# Recognition of a nucleotide hydrolase by a nanobody

A surface that mixes charged and nonpolar groups poses a problem for any partner: covering its nonpolar parts releases water favorably, but stripping water from neighboring charges carries a cost. The site on putative 2'-deoxynucleoside 5'-phosphate N-hydrolase 1 was such a surface, with aspartates and glutamates lying among leucines, glutamines, a histidine and a tryptophan.

Target sequence: MDMDMDMDIDIYFAGSIRGGRDDAALYRELIALLESHGTVLTEHVGTDGVEANEAAANLTDTDIYQQDLAWLRQADVVVAEVTTPSLGVGYELGRAVALEKPVCCLYRPDSPHELSAMIRGNDSIRVLEYDSPDTIRPELEAFLEREG

Starting nanobody sequence: QVQLVESGGGLVQTGGSLRLSCAASGRGANFALMGWFRQAPGKEREFVSSINLVLGKTFYANSVKGRFTISRDNAKNTVYLQMNSLKAEDTAVYYCAAVKTARGLTVEEEKYDYWGQGTQVTVSS

Predicted complex (target, then binder):
């Protein structure tokens, strides 16, 4: 009997929308990696001009908050790129931990930004250091298999 | 599997009303956006209405504004299309469709990943 591997886990991906074009390209690569293992609810994070797209869709700040919070509650796992500091990502991570979601943070140590002790010191958060999507793939996939 | 099942179609006279239902079932049926499309004979399928299932916000094609109302019952995992003041040009097969990940009130047709079988609506003059 073929056990249906309809295990389409839901992944909440968080990343700074202020990081510009270079971050968007990186996020797109990370999202593509994650999509081979599940549905990325927040796939729009990897697109250029996220804030302009939200304005074009007539989304208020309340709409954005409510939609993202609903996705965070729906997610089986949370993966965040935390190299570029972001209040929004920090808020999402705090909520994810409070919801007892498995949380993995991806950090590039060659960045001028030091990772906050609020993230690195939280035993509920798995921090993975990397330099490119290819080098993080094995550890990220192991996290997804263990937690997803 | 995720399934979308439409019901409520039928034959009605011009000026009449029908209510279509779309019941979503199966693991993974947590959609961000659900909507209705229709296809008249010999025509391309066209958007009718959509609803964001988290925000409750709705969007309508101009041709149906004021006559059609989309709504939801989250407890039944069901979306409805109330069609009033029906016209001959509303005759079509109506399809329910859904998107798991969408931000906003509508998306292009090719973004909808899940589709029902369709239900026939015929408006006789």
């Amino acid at each position: 009997m073929d056990m249906d591997m309809d295990m389409d886990i839901d992944i909440y991906f968080a990343g700074s929308i202020r990081g510009g074009r270079d971050d968007a390209a990186l996020y797109r690569e990370l999202i593509a990696l994650l999509e081979s293992h599940g549905t990325v609810l927040t796939e729009h994070v990897g697109t250029d001009g996220v804030e302009a797209n939200e304005a074009a869709a007539n989304l208020t700040d309340t709409d954005i908050y409510q939609q993202d919070l609903a996705w965070l509650r729906q997610a089986d796992v949370v993966v965040a790129e935390v190299t570029t500091p972001s209040l929004g990502v920090g808020y999402e991570l705090g909520r994810a931990v409070a919801l007892e979601k498995p949380v993995c943070c991806l950090y590039r140590p060659d960045s001028p930004h030091e990772l906050s002790a609020m993230i690195r010191g939280n035993d509920s958060i798995r921090v993975l250091e990397y330099d490119s999507p290819d080098t993080i793939r094995p550890e990220l996939e192991a996290f997804l298999e263990r937690e997803g | 599997q995720v399934q979308l099942v439409e019901s409520g179609g039928g034959l009605v006279q011009t000026g009449g009303s029908l209510r279509l239902s779309c019941a979503a079932s199966g693991r993974g049926a947590n959609f961000a956006l659900m909507g209705w499309f229709r296809q008249a004979p010999g025509k391309e399928r066209e958007f009718v209405s959509s609803i964001n299932l988290v925000l409750g916000k709705t969007f309508y094609a101009n041709s149906v504004k004021g006559r059609f109302t989309i709504s939801r019952d989250n407890a039944k995992n069901t979306v409805y299309l109330q069609m009033n003041s029906l016209k001959a040009e509303d005759t079509a097969v109506y399809y329910c469709a859904a998107v798991k990940t969408a931000r906003g009130l509508t998306v292009e047709e090719e973004k909808y990943d899940y589709w029902g079988q369709g239900t026939q609506v015929t408006v006789s003059s």

All structures and binding effects were computed rather than measured. Residues are numbered sequentially along each chain, without an antibody numbering scheme.

The starting model engaged the target mainly through two binding loops. CDR2 lay against the target helix bearing Asp63, Gln67 and Ala70, while CDR3 reached target residues including Asp10, Leu41, Glu43 and His44. Each candidate was made by substitution in the best binder so far, called the reference, and compared with it.

## Asn52→Gly, Leu55→Arg and Ala102→Gly

Within the binder, Asn52→Gly, Leu55→Arg and Ala102→Gly greatly decreased predicted affinity. In the reference, Asn52 hydrogen-bonded to target Gln67, Leu55 rested against target Asp63, and Ala102 grazed target Gln67 and Trp71. The candidate could not be placed reliably on the target. Glycine removes side-chain interactions and loosens loops, but no single substitution could be blamed.

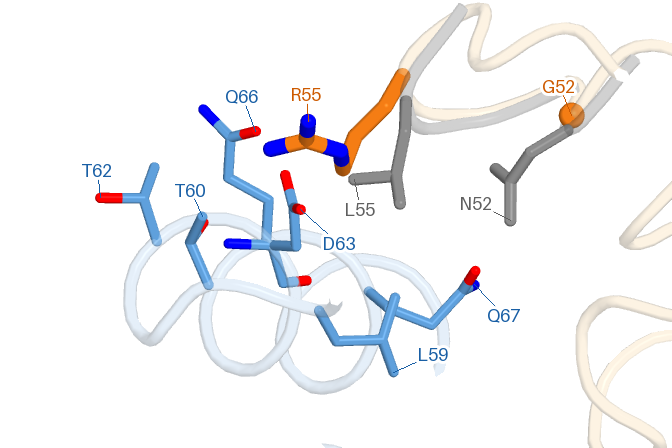
Leu55→Arg and Asn52→Gly laid onto the reference pose near target Asp63 and Gln67, with old side chains gray, new ones orange and target residues blue. Dashes in these pictures mark polar contacts in a single prediction; the text goes by what most predictions agree on, which may be fewer bonds.

## Lys100→Leu and Arg103→Val

The variant with Lys100→Leu and Arg103→Val was predicted to associate far less readily than the reference. These CDR3 residues had formed salt bridges, Lys100 with target Asp10 and Arg103 with target Glu54 and Asp68. Neither replacement could pair with a carboxylate, a plausible cost, although no dependable binding geometry emerged.

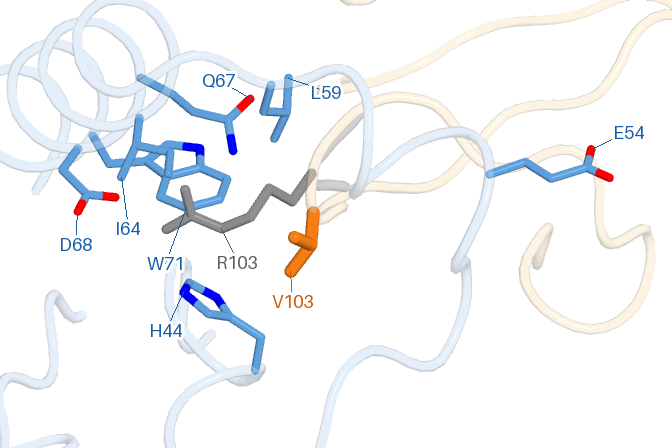
Arg103→Val beside target His44, Glu54 and Asp68.

## Leu55→Phe, Arg103→Ser and Gly104→Leu

Relative to the reference, Leu55→Phe, Arg103→Ser and Gly104→Leu made the modelled interaction much weaker. The binder's placement became uncertain. Serine was probably too short to reproduce the packing of Arg103 against target His44 and Leu59. Added bulk may also have interfered where Leu55 had met target Asp63, or where Gly104 had skimmed target Ala57 and Leu59.

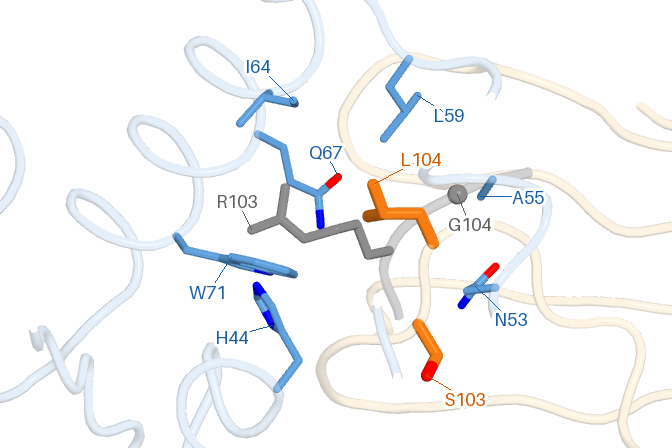
Arg103→Ser and Gly104→Leu near target His44, Ala55 and Leu59.

## Arg27→Leu, Asn30→Arg and Lys57→Arg

Together, Arg27→Leu, Asn30→Arg and Lys57→Arg decreased computed affinity. In CDR1, position 27 remained peripheral, while Arg30 replaced a glancing contact with target Gln74 by a salt bridge to target Asp10. In CDR2, Arg57 kept the bridge to target Asp63 but not the packing. Binder Lys100 lost its own bridge to Asp10, and Asn52 its hydrogen bond to target Gln67, suggesting that the new ion pair merely displaced an existing one.

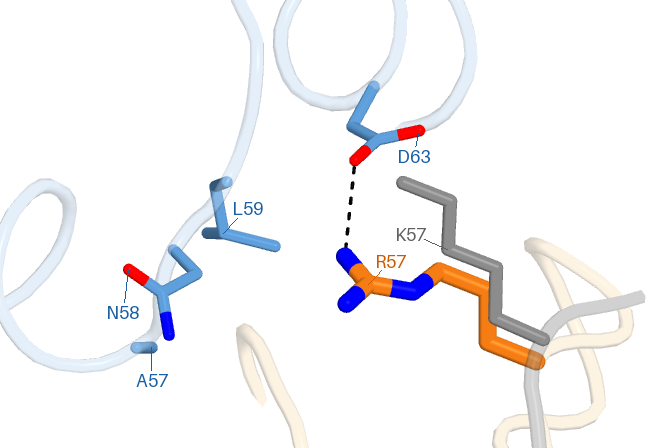
Lys57→Arg beside target Leu59 and Asp63.

## Lys100→Arg and Arg103→Phe

The variant with Lys100→Arg and Arg103→Phe was expected to associate about as readily as the reference, which was retained. Arg100 preserved the salt bridge to target Asp10 and hydrogen-bonded to target Thr39. Phe103 gave up the arginine's salt bridges but lay against target His44, Ala55, Ala56, Leu59 and Trp71. Nonpolar packing appeared able to stand in for charge at position 103.

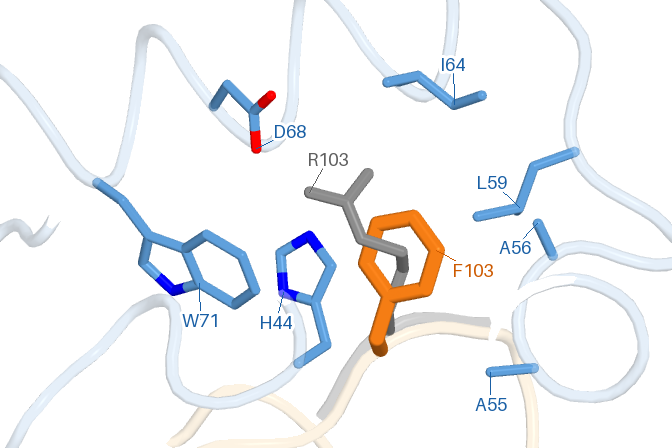
Arg103→Phe among target His44, Leu59 and Trp71.

## Asn52→Tyr, Leu55→Thr and Gly104→Glu

Compared with the reference, Asn52→Tyr, Leu55→Thr and Gly104→Glu made the predicted interaction far weaker. The substitutions replaced the CDR2 partners of target Gln67 and Asp63 and added a CDR3 carboxylate near an acidic surface. Any of these could have been costly, and the modelled complex was too uncertain to distinguish among them.

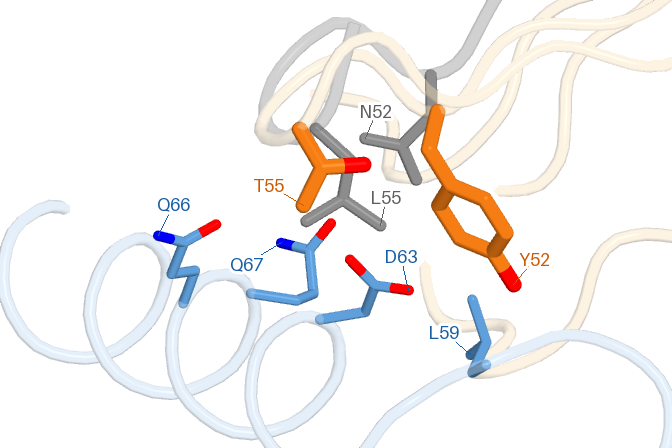
Leu55→Thr and Asn52→Tyr near target Asp63, Gln66 and Gln67.

## Thr101→Asn, Ala102→Ile and Leu105→Val

Within CDR3, Thr101→Asn, Ala102→Ile and Leu105→Val increased predicted affinity, and this candidate became the reference. Like threonine, Asn101 contacted target Leu41 and hydrogen-bonded to target Glu43, but it also bonded to the backbone of target Val40. Position 102 still only brushed the target, and position 105 still made no lasting contact. Binder Lys57 gained packing against target Leu59. The backbone bond offered the likeliest explanation, though Asn101 was not tested alone.

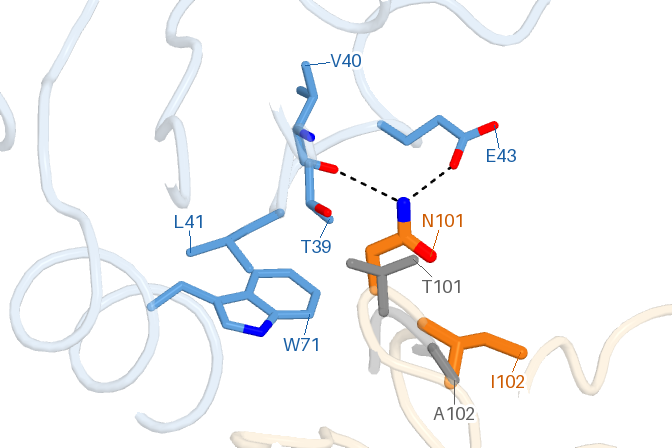
Thr101→Asn and Ala102→Ile near target Val40, Leu41, Glu43 and Trp71.

## Leu55→Tyr

The Leu55→Tyr variant was predicted to associate far less readily than the reference. Leucine had rested against target Asp63, whereas tyrosine left the binder without a trustworthy docked position. Arginine, phenylalanine and threonine here had accompanied similar losses, but this candidate isolated the position. The fit of CDR2 against the helix apparently depended on leucine's size and shape.

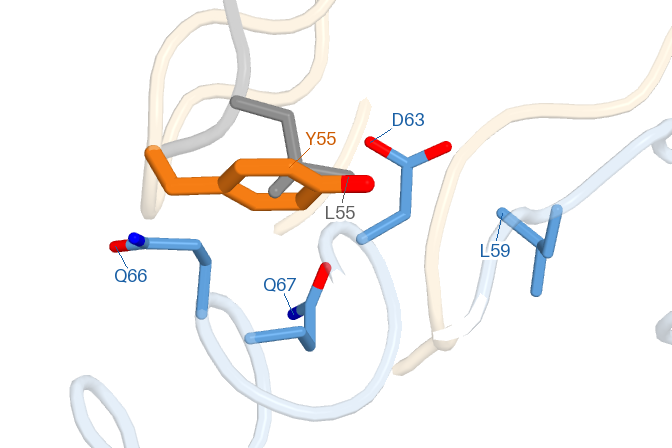
Leu55→Tyr beside target Asp63, Gln66 and Gln67.

## Gly28→Lys

Relative to the reference, Gly28→Lys made the modelled interaction stronger and was carried forward. This CDR1 glycine had made no persistent contact. Lysine lay against target Asp8 and formed a salt bridge with target Asp76, probably profiting from an unused acidic patch. Elsewhere, binder Phe59 and Val105 met target Ala55, and Lys100 gained a backbone hydrogen bond with target Trp71, while Arg103 lost its bridge to target Glu54.

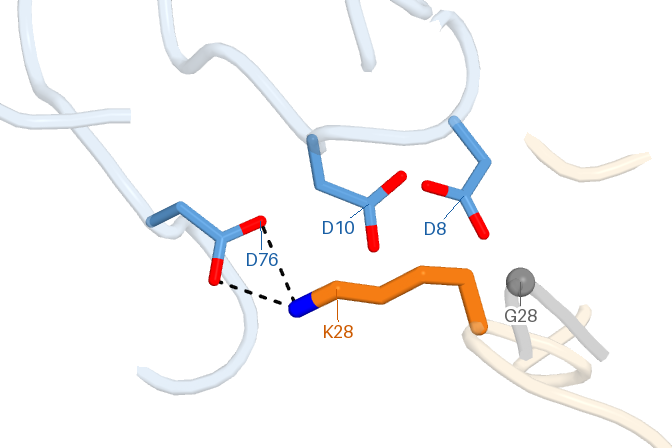
Gly28→Lys near target Asp8, Asp10 and Asp76.

## Leu33→Val and Arg103→Leu

In combination, Leu33→Val and Arg103→Leu increased the binder's computed affinity, giving a new reference. Position 33 in CDR1 had no stable target contact before or after. Leu103 surrendered a hydrogen bond to target His44 and a salt bridge to target Asp68, but kept the packing against target His44, Leu59 and Ile64 and added Gln67. Leucine may have filled this pocket without the cost of desolvating arginine, although an indirect contribution from Val33 could not be excluded.

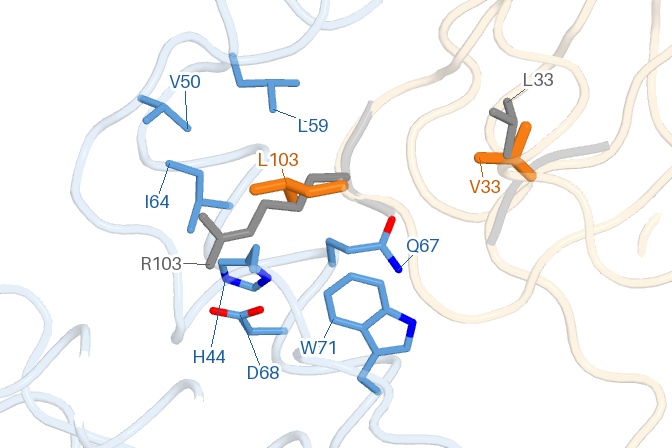
Arg103→Leu and Leu33→Val with target His44, Leu59, Ile64 and Gln67.

## Arg27→Gly and Lys100→Asp

The variant with Arg27→Gly and Lys100→Asp was expected to associate much less readily than the reference. Position 27 stayed marginally in touch with target Asp8. Asp100 still met target Thr39 but lost the salt bridge to target Asp10 and the backbone bond with target Trp71. Binder Lys28 picked up Asp10 without rescuing the candidate. Repulsion between carboxylates was a likely cause, perhaps compounded by removing the charge of Arg27.

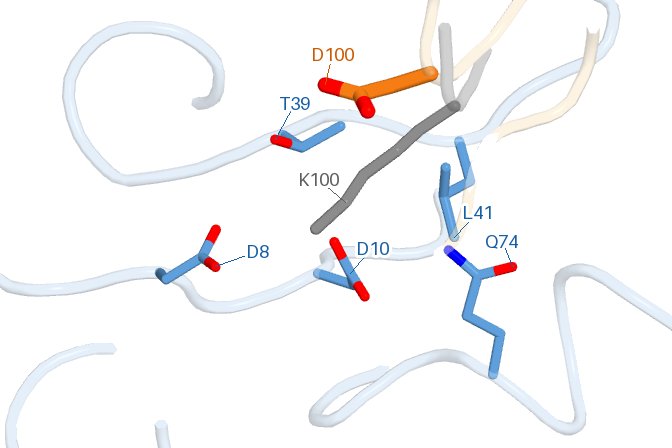
Lys100→Asp near target Asp8, Asp10 and Thr39.

## Asn101→Arg

Against the reference, Asn101→Arg made the predicted interaction far weaker. Arginine formed salt bridges with target Glu35 and Glu43 and retained packing against target Leu41, but the hydrogen bond to the backbone of target Val40 disappeared. The contacts did not fully explain so large a loss. Since threonine had also been accommodated, this position seemed to suit a compact, neutral polar group.

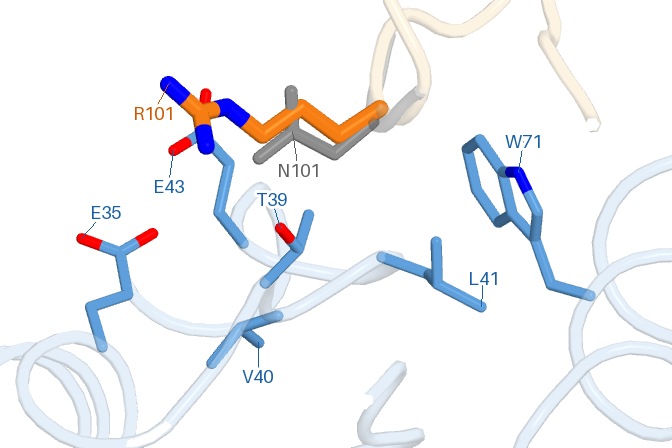
Asn101→Arg beside target Glu35, Val40 and Glu43.

## Asn30→Leu

Within CDR1, Asn30→Leu left predicted affinity essentially unaltered and was not retained. Both residues lay against target Gln74 and made a backbone hydrogen bond with it. A main-chain interaction can survive a change in side-chain polarity, which probably accounted for the tolerance of this similarly sized replacement.

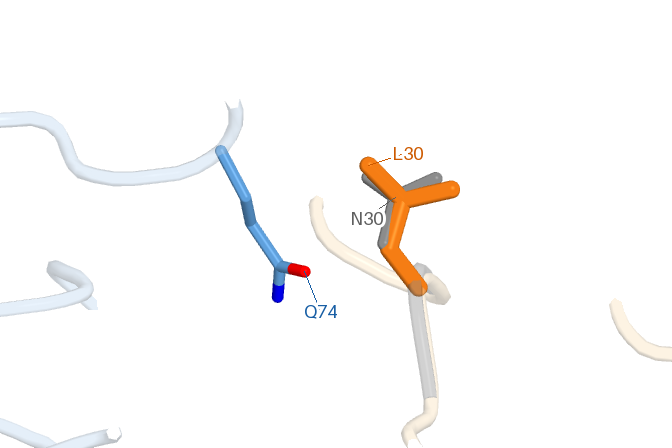
Asn30→Leu beside target Gln74.

## Val54→Tyr and Ile102→Met

The variant with Val54→Tyr and Ile102→Met was computed to associate less readily than the reference. In CDR2, Tyr54 kept valine's contacts with target Gln67 and Ala70, reached target Trp71 and hydrogen-bonded to target Gln74. Position 102, formerly marginal, gained a backbone bond to Gln67. However, binder Ala32 and Lys100 both lost their interactions with Trp71, so the new contacts may have displaced more valuable ones.

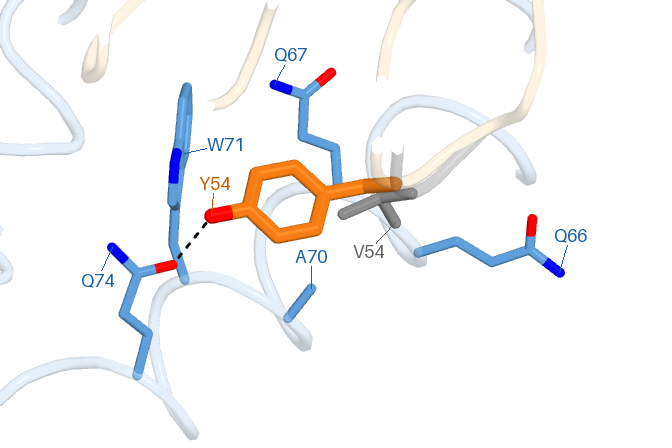
Val54→Tyr near target Gln67, Ala70, Trp71 and Gln74.

## Asn52→Ala, Lys57→Ser and Asn101→Glu

Relative to the reference, Asn52→Ala, Lys57→Ser and Asn101→Glu made the modelled interaction much weaker. No reliable arrangement of the complex was found. Alanine could not supply the side-chain hydrogen bond to target Gln67, nor serine the salt bridge to target Asp63. Glu101 put a negative charge where asparagine had bonded to target Val40 and Glu43. Each was a plausible liability.

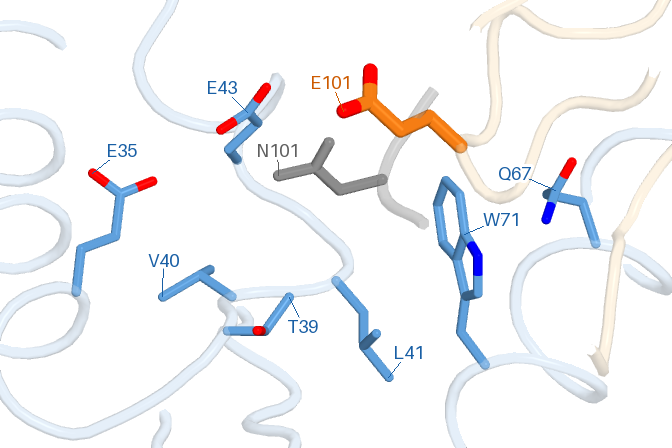
Asn101→Glu near target Glu35, Val40 and Glu43.

## Asn30→Gly, Ala32→Ile and Thr106→Asn

Within the binder, Asn30→Gly, Ala32→Ile and Thr106→Asn decreased predicted affinity. Gly30 retained only a faint contact with target Gln74, Ile32 met target Trp71 as alanine had, and Asn106 lost a slight contact with target Ala55. CDR3 gained some contacts, but binder Val54, Lys57 and Asn101 lost packing against target Gln67, Asp63 and Glu43, respectively. This suggested a shifted interface that could not be traced to one substitution.

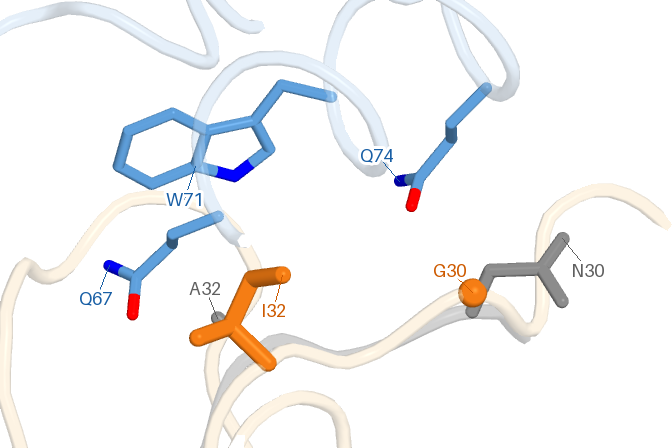
Ala32→Ile and Asn30→Gly near target Trp71 and Gln74.

## Lys100→Thr

The Lys100→Thr variant was predicted to associate less readily than the reference. Threonine preserved the backbone bond with target Trp71 but lost the salt bridge to target Asp10 and the packing against target Thr39. Binder Lys28 and Asn101 also lost some packing. Alongside the arginine, leucine and aspartate variants, this single substitution pointed to a preference for a long, positively charged side chain.

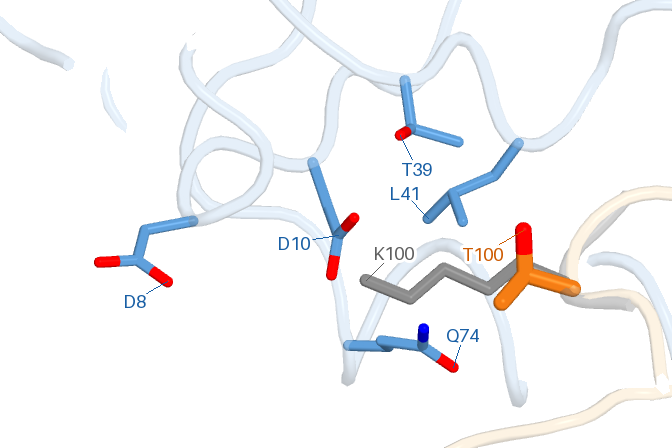
Lys100→Thr beside target Asp10 and Thr39.

## The resulting nanobody

The best design carried Gly28→Lys, Leu33→Val, Thr101→Asn, Ala102→Ile, Arg103→Leu and Leu105→Val. Its predicted binding was far better than that of the starting nanobody, and its interface was modelled with confidence.

Final sequence: QVQLVESGGGLVQTGGSLRLSCAASGRKANFAVMGWFRQAPGKEREFVSSINLVLGKTFYANSVKGRFTISRDNAKNTVYLQMNSLKAEDTAVYYCAAVKNILGVTVEEEKYDYWGQGTQVTVSS

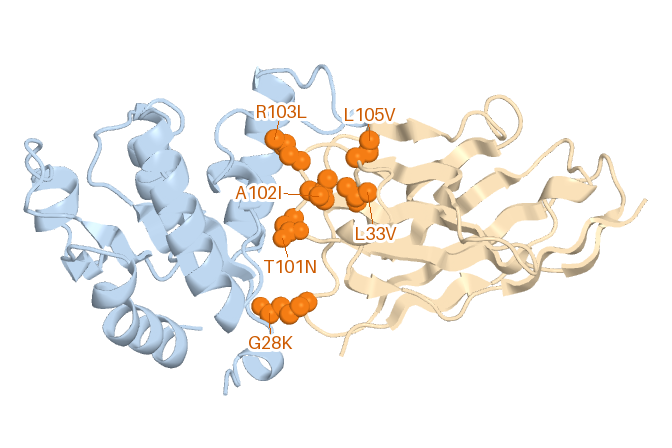
The whole final complex, with the target pale blue, the binder pale orange and side chains that differ from the start as orange spheres.

## What the target asked of a binder

The predictions favored positive charge at particular places: Lys28 against target Asp8 and Asp76, lysine or arginine at position 100 against target Asp10, and the retained Lys57 against target Asp63. At position 101 they favored a compact polar residue, with asparagine bonding to target Val40 and Glu43. At position 103, a sizeable nonpolar side chain such as leucine appeared to suit the pocket formed by target His44, Leu59 and Ile64. The preferred designs also kept Asn52, Val54 and Leu55 along the target helix, Ala32 against target Trp71, and the backbone at position 30 near target Gln74.

The predictions disfavored tyrosine at position 55, arginine at 101 and loss of the positive charge at 100. Less directly, combined substitutions argued against replacing Asn52, shrinking position 103 to valine or serine, introducing acidic residues into CDR3, or crowding target Trp71. Added salt bridges and hydrogen bonds did not by themselves ensure better predicted binding, particularly when they displaced established contacts.